The site on this Pseudomonas glycerol-3-phosphate cytidylyltransferase mixes exposed aliphatic side chains, on a helix and a neighbouring strand, with polar and charged groups. A binder has to cover the greasy surface without stranding those groups away from water.

Target sequence: MSGKCVKQKNIMVLCRHVGVLLNYSGLLNEVGYFHVILCSNMKEVLSTVDKTKKIDCFIVDGFRIDSTDKQYIRRLNRRCLIKNFMLIGDLAFGDQPRLFTWAKTHCIPLLGISKQPVSASDLKRYLEIL

Starting design, an 84-residue minibinder: SEEEEEEEEEKELVENLIRALKLMIEVLDAIAAGSSENLGISIESMRKLLPTVIEIFRSLKYRGGAEEFIRLAEEALRKLDKYN

Modelled complex:
Amino acid sequence: MSGKCVKQKNIMVLCRHVGVLLNYSGLLNEVGYFHVILCSNMKEVLSTVDKTKKIDCFIVDGFRIDSTDKQYIRRLNRRCLIKNFMLIGDLAFGDQPRLFTWAKTHCIPLLGISKQPVSASDLKRYLEIL
Amino acid sequence: SEEEEEEEEEKELVENLIRALKLMIEVLDAIAAGSSENLGISIESMRKLLPTVIEIFRSLKYRGGAEEFIRLAEEALRKLDKYN
Repeated sequence: MSGKCVKQKNIMVLCRHVGVLLNYSGLLNEVGYFHVILCSNMKEVLSTVDKTKKIDCFIVDGFRIDSTDKQYIRRLNRRCLIKNFMLIGDLAFGDQPRLFTWAKTHCIPLLGISKQPVSASDLKRYLEIL
Repeated sequence: SEEEEEEEEEKELVENLIRALKLMIEVLDAIAAGSSENLGISIESMRKLLPTVIEIFRSLKYRGGAEEFIRLAEEALRKLDKYN
């Protein structure tokens, strides 16, 4: 294989904490993803969706089940070709089955749900399906 | 054409690499200013990330944004060097 990244997938990350967002880039690089789009707010996410043809995975850090995040994910899923979602948040155990049921109901391709902190091995495990 | 599509993809990647450099400088500036808050990334992690960002840029055929990239990369390198 060439020294160039063999995983040419577009990974978008939303994380409002700048240092954590930057750390996601490093973790994704460790597991072979180099086309990483870093968004620190929803305005940047929407701008990316408007100009990018395909997003292979959208990683949402700080996901809250009782917020407008579900609405934004549904809107993005209908509007842009986002092939997969990964949700990261401080979620109770009961919330995970509900989120998977919600995702199935709305045809949202949910790869997984995780808690902070996320390791490179966690990302490798979830993103290997890409 | 395929060449135009590749150029557009590489342009987007350069914009994202520049974004990563700007974020890194922001974090390094916060450390230098004495911030005790959780920075979310370690100096060691940034020392691994920065060479990777530079290597990715060097592998690209697209050269737009090179002046800005080089300036930011040199600034990040200089700031990281303080923590050797």

Every structure and outcome here was computed, with a prediction of the interface standing in for an experiment. Each candidate was built from, and compared with, the best design so far, the incumbent. All substitutions are in the binder.

## Candidate 1

N16->D placed a charge on helix 1, where the asparagine had rested against target V36 and I37. Predicted affinity was far lower, and no reliable binding mode emerged. A carboxylate is probably costly to desolvate against these nonpolar strand residues.

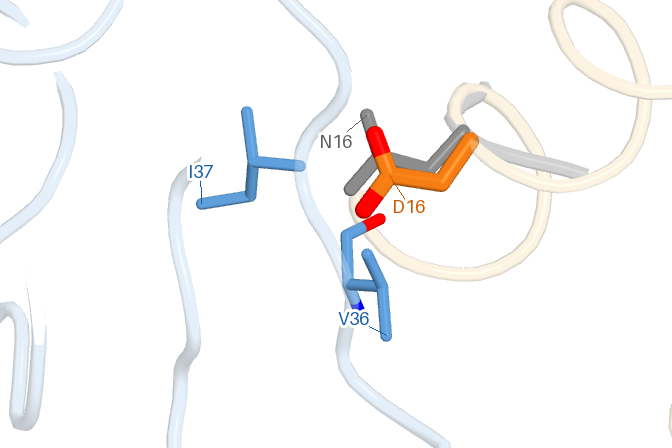
N16->D overlaid on the incumbent's pose beside V36 and I37, with the old side chain gray, the new one orange and target residues blue. In every panel, a dashed line is a polar contact in that particular model; the discussion ignores those that don't recur across predictions.

## Candidate 2

E6->Q, Y62->D and R78->A changed residues with no consistent target contact. The result was much lower predicted affinity and an uncertain placement. The contacts offer no explanation, though the binder's own fold may have suffered.

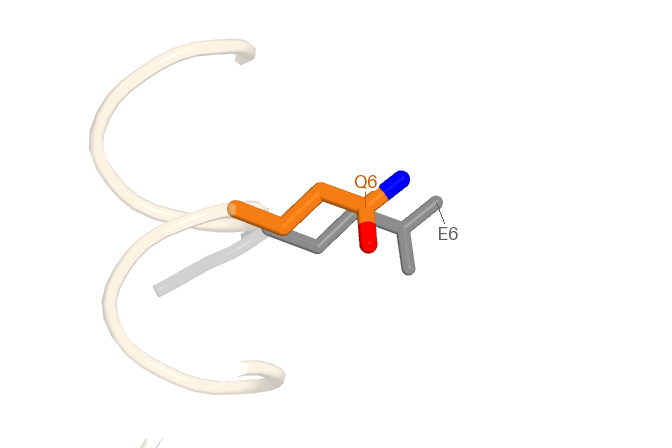
E6->Q overlaid on the incumbent's pose, with no target residue nearby.

## Candidate 3

L17->F and G65->L, at noncontacting positions, came with I56->T, where helix 2 leaned on target F34. Predicted affinity fell steeply, and the complex could not be modelled with confidence. Threonine offers an aromatic ring less nonpolar surface, but any of the three could have been responsible.

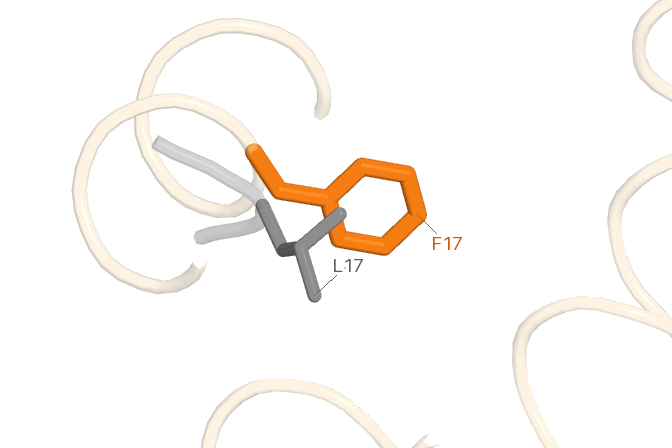
L17->F overlaid on the incumbent's pose, with no target residue in range.

## Candidate 4

L23->V shortened a helix 1 side chain nestled among target V18, L21, L22 and L38. This candidate had far lower predicted affinity and no dependable pose. Valine is probably too short to fill this hydrophobic patch.

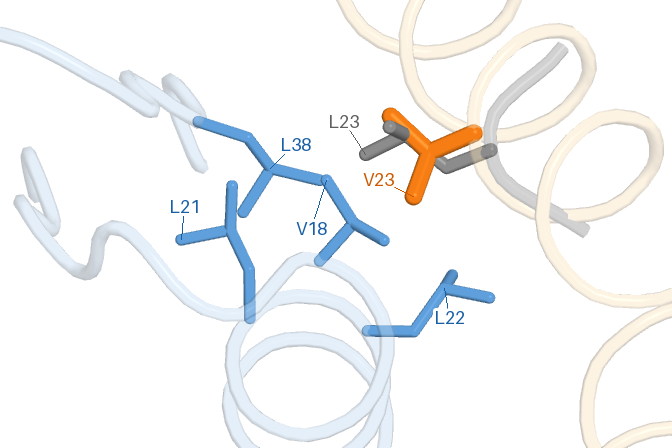
L23->V with target V18, L21, L22 and L38.

## Candidate 5

S42->T added a methyl group to a loop residue that did not engage the target. Predicted affinity was essentially unchanged. Threonine also stayed clear, and the starting design remained the incumbent.

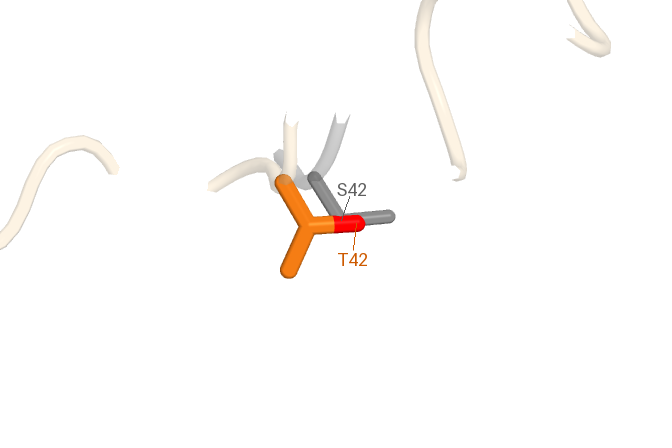
S42->T, with no target residue close by.

## Candidate 6

T52->A trimmed a helix 2 residue that lay against target N29. Predicted affinity came out lower. Alanine made no lasting contact, and the salt bridge from binder E15 to target K51 also disappeared, suggesting that threonine helped seat the binder as a whole.

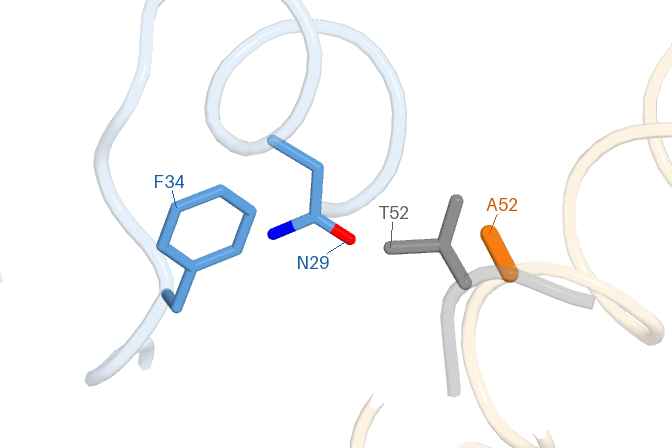
T52->A with target N29 and F34.

## Candidate 7

M24->L, G40->N and S45->T were made together. The methionine had touched target L22, the loop glycine had skimmed H17, G19, V20 and N23, and the serine had grazed N23.

Predicted affinity was much lower. L24 and T45 kept their predecessors' contacts, while N40 met target V20 and binder L49 reached target S25. However, binder E26 left target V18, and binder I41 left target N23. A side chain at position 40 may have crowded the loop, although that substitution was never isolated.

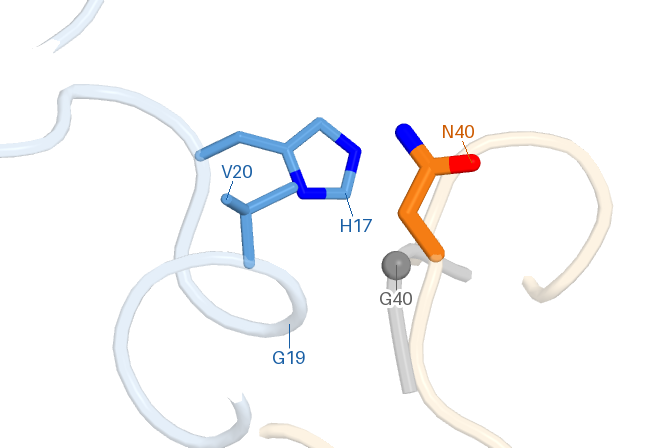
G40->N with target H17, G19 and V20.

## Candidate 8

L23->I altered the leucine among target V18, L21, L22 and L38. With it came L39->P, in the loop brushing target H17, G19 and V20, and S45->G, which removed the serine grazing target N23.

Predicted affinity was far higher, and this became the incumbent, with all three carried forward. I23 held target V18 and L22, P39 still only brushed the surface, and G45 made no regular contact. Binder E12 gained a hydrogen bond to target T52 and binder R19 settled on target L38, while binder E26 left target V18.

Isoleucine retains the bulk that valine lacked, proline may have stiffened the loop, and glycine may have allowed a closer approach. Their contributions could not be separated.

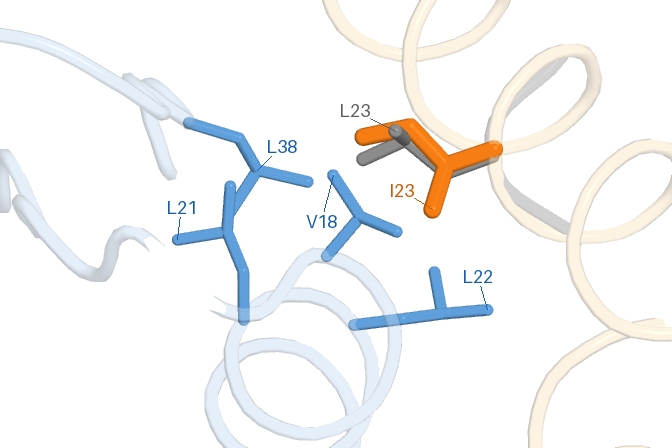
L23->I with target V18, L21, L22 and L38.

## Candidate 9

N16->D was tried on the new incumbent, where the asparagine touched target I37. Predicted affinity dropped sharply. The binder adopted a different pose, with D16 lying against target R98 in a salt bridge. That pairing evidently did not compensate for the original fit, again suggesting that the strand disfavors a carboxylate here.

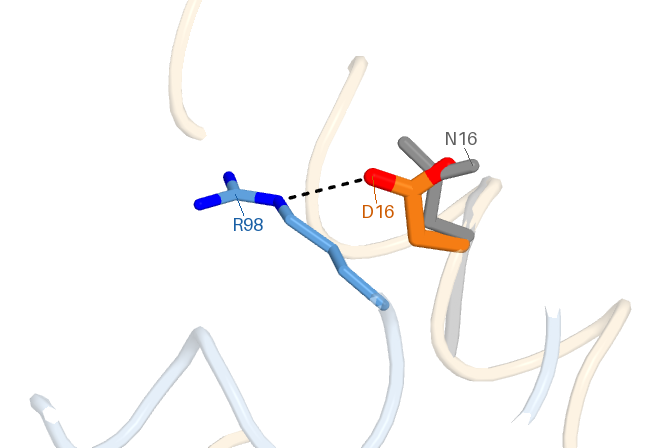
N16->D with target R98, the incumbent overlaid on the candidate's pose.

## Candidate 10

N38->E changed a loop residue with a backbone hydrogen bond to target H17, while F57->V and R78->A shrank noncontacting side chains. The trio gave far lower predicted affinity and no trustworthy pose. Weakened packing within the binder is possible, but the contacts did not identify a cause.

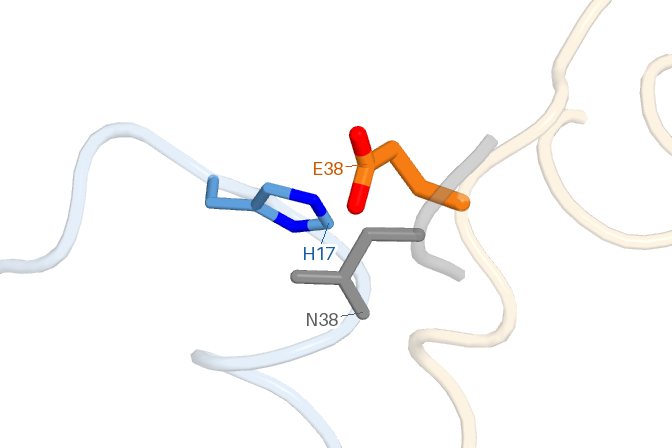
N38->E overlaid on the incumbent's pose beside target H17.

## Candidate 11

N38->E was next made alone, at the residue bonded to target H17. Predicted affinity held about level, so it was not kept. The hydrogen bond survived, as suits a backbone interaction, and binder E55 gained one to the backbone of target M1. The previous loss therefore probably required F57->V, R78->A or both.

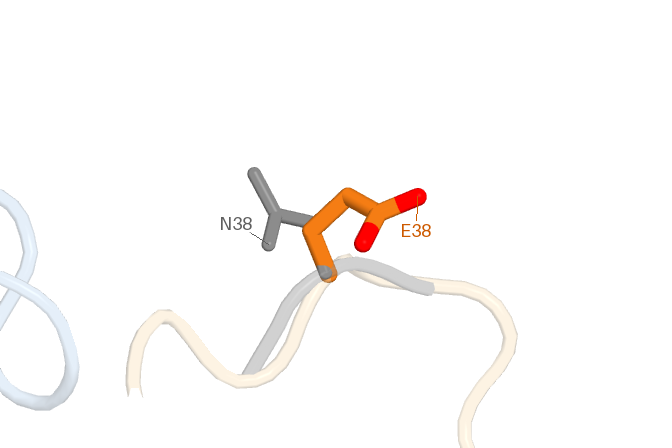
N38->E, with no target residue close enough to draw.

## Candidate 12

S36->M enlarged a loop residue that had no stable target contact. A large fall in predicted affinity followed. Methionine found no partner either, but the pose shifted, parting binder R19 from target L38 and binder I41 from target G19. The effect seems to have been indirect, and its cause was unclear.

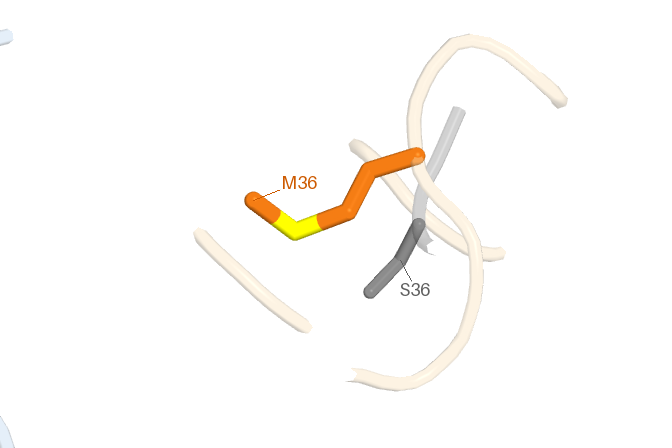
S36->M, the incumbent overlaid on the candidate's pose, with no target residue nearby.

## Candidate 13

L17->F, on its own this time, put a ring at a helix 1 position that had not touched the target. Predicted affinity was far lower. Phenylalanine reached target G19 in a shifted pose, and binder E12, N38 and T52 lost their holds on target T52, H17 and N29, respectively. The ring probably demanded more room than the original arrangement allowed, which may also have hurt candidate 3.

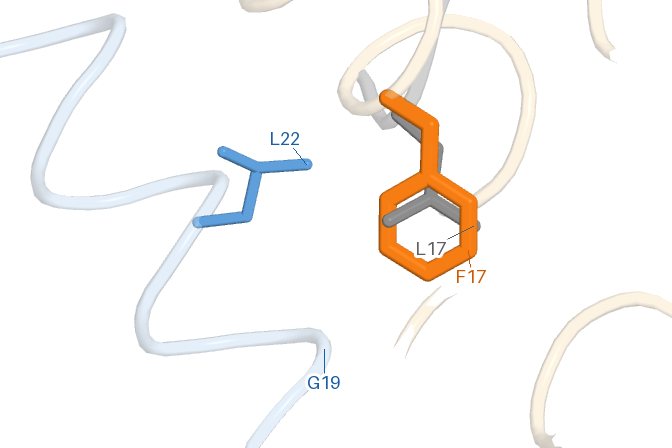
L17->F with target G19 and L22, the incumbent overlaid on the candidate's pose.

## Candidate 14

P51->A replaced a helix 2 proline that made no persistent target contact. Predicted affinity was higher, and the candidate became the incumbent.

Alanine did not engage the target either, yet binder I23 now reached target L38, V27 met target V18, and L49 met target S25. The bond from binder E12 to target T52 and the packing of binder R19 on target L38 were lost. Proline lacks the amide hydrogen that a helix uses for hydrogen bonding, so removing it may have relaxed helix 2 and improved the hydrophobic fit.

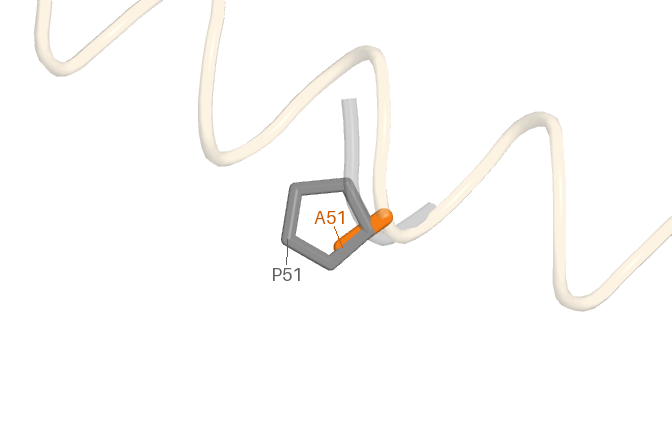
P51->A, with no target residue within reach.

## Candidate 15

E55->S removed a helix 2 charge that had no regular target partner. There was no appreciable change in predicted affinity, and the incumbent stood. Serine also stayed off the target, so this position probably contributed little.

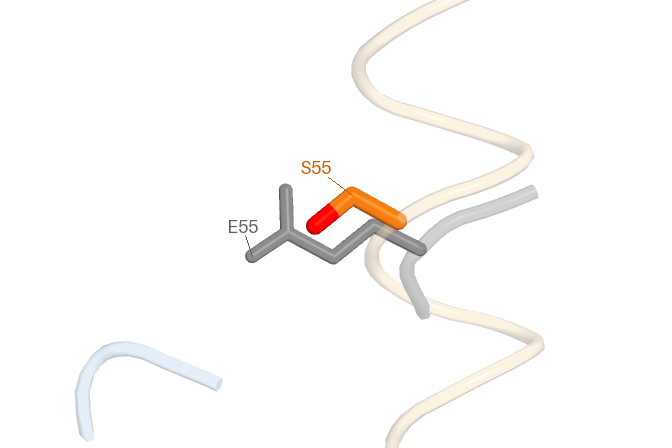
E55->S, with no target residue nearby.

## Candidate 16

R19->H, L49->H and I56->W each changed an interface residue. The arginine had formed a salt bridge with target E44, the leucine had covered L22 and S25, and the isoleucine had touched F34.

Predicted affinity ended up much lower. H19 lay on target L38 and hydrogen bonded to its backbone, but the salt bridge was gone. H49 touched target L22, S25 and G26 and hydrogen bonded to S25 and N29. W56 stayed on target F34, which binder T52 no longer reached. The new hydrogen bonds may have been poor payment for a lost ion pair and a polar ring beside target L22, though no single substitution could be blamed.

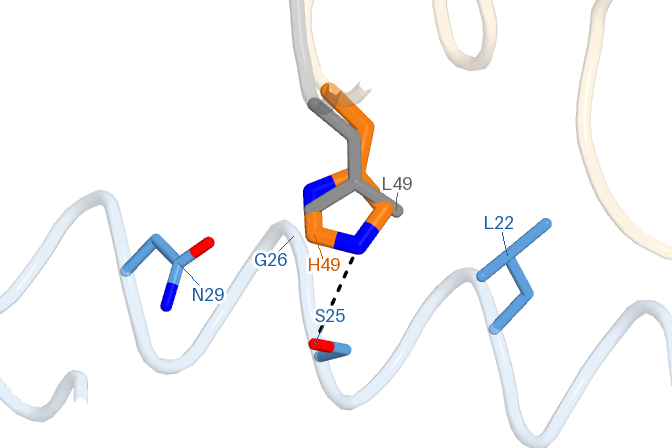
L49->H with target L22, S25, G26 and N29.

## Candidate 17

N16->P put proline into helix 1, at the residue resting on target I37. This lowered predicted affinity. Proline only grazed target V36, and binder M46 lost target L22. Like aspartate, it failed to preserve the asparagine's fit against the strand, here perhaps by distorting the helix.

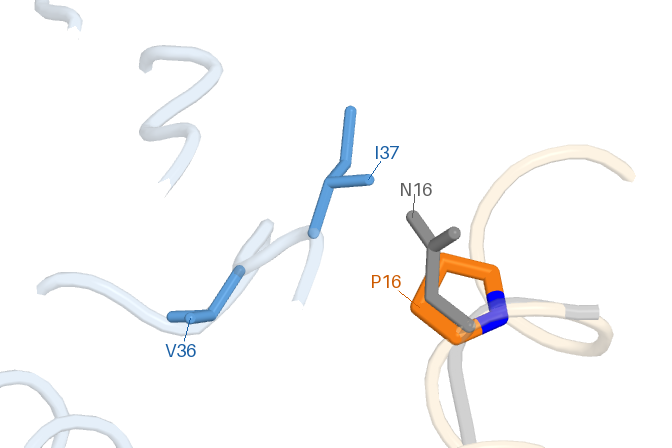
N16->P with target V36 and I37.

## Candidate 18

S35->T, S36->M and G65->L changed loop residues without steady target contacts. Predicted affinity stayed about the same, and none was retained. M36 lightly touched target V18, while T35 and L65 remained clear. The earlier penalty for S36->M thus seems to depend on context, since this candidate also carried A51 and the other two substitutions.

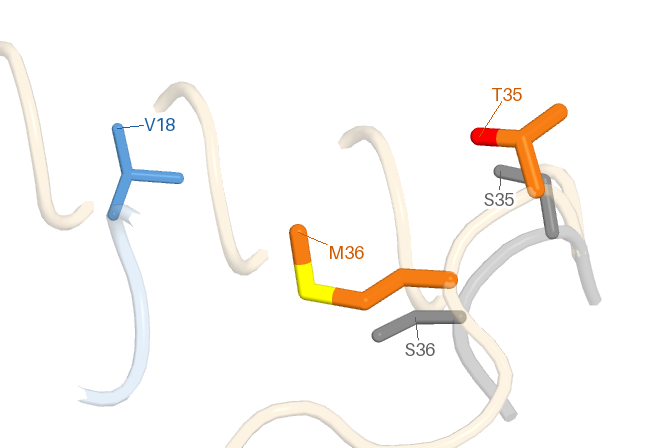
S36->M and S35->T with target V18.

## What the target asks of a binder

Candidate 14 was the best overall, carrying L23->I, L39->P, S45->G and P51->A. Its interface was confidently modelled, and its predicted affinity was far higher than the starting design's.

Final sequence: SEEEEEEEEEKELVENLIRALKIMIEVLDAIAAGSSENPGISIEGMRKLLATVIEIFRSLKYRGGAEEFIRLAEEALRKLDKYN

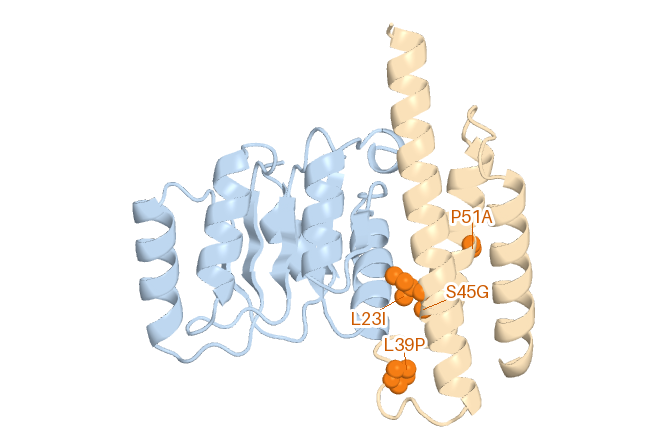
The final complex, with the target pale blue, the binder pale orange and side chains that differ from the start as orange spheres.

The predictions favor a hydrophobic centre around target L22, covered by binder I23, M24, I41, M46 and L49. Position 23, which also reached target V18 and L38, appears to need the bulk of leucine or isoleucine, and binder V27 added cover on V18. Along helix 2, they favor threonine over alanine at 52, against target N29 and F34, with I56 also on F34 and alanine rather than proline at 51.

At the margins, they favor a neutral asparagine at 16 against target I37. Binder L13 rested on target H35, and position 38 bonded to target H17 through the backbone, accepting asparagine or glutamate. Binder E15, R19 and K48 paired with target K51, E44 and E30, respectively, though none of these salt bridges was tested alone.

The predictions argue against aspartate or proline at 16, valine at 23 and phenylalanine at 17. They also caution against trading the established packing and charge pairs for new contacts, which repeatedly appeared in candidates with lower predicted affinity.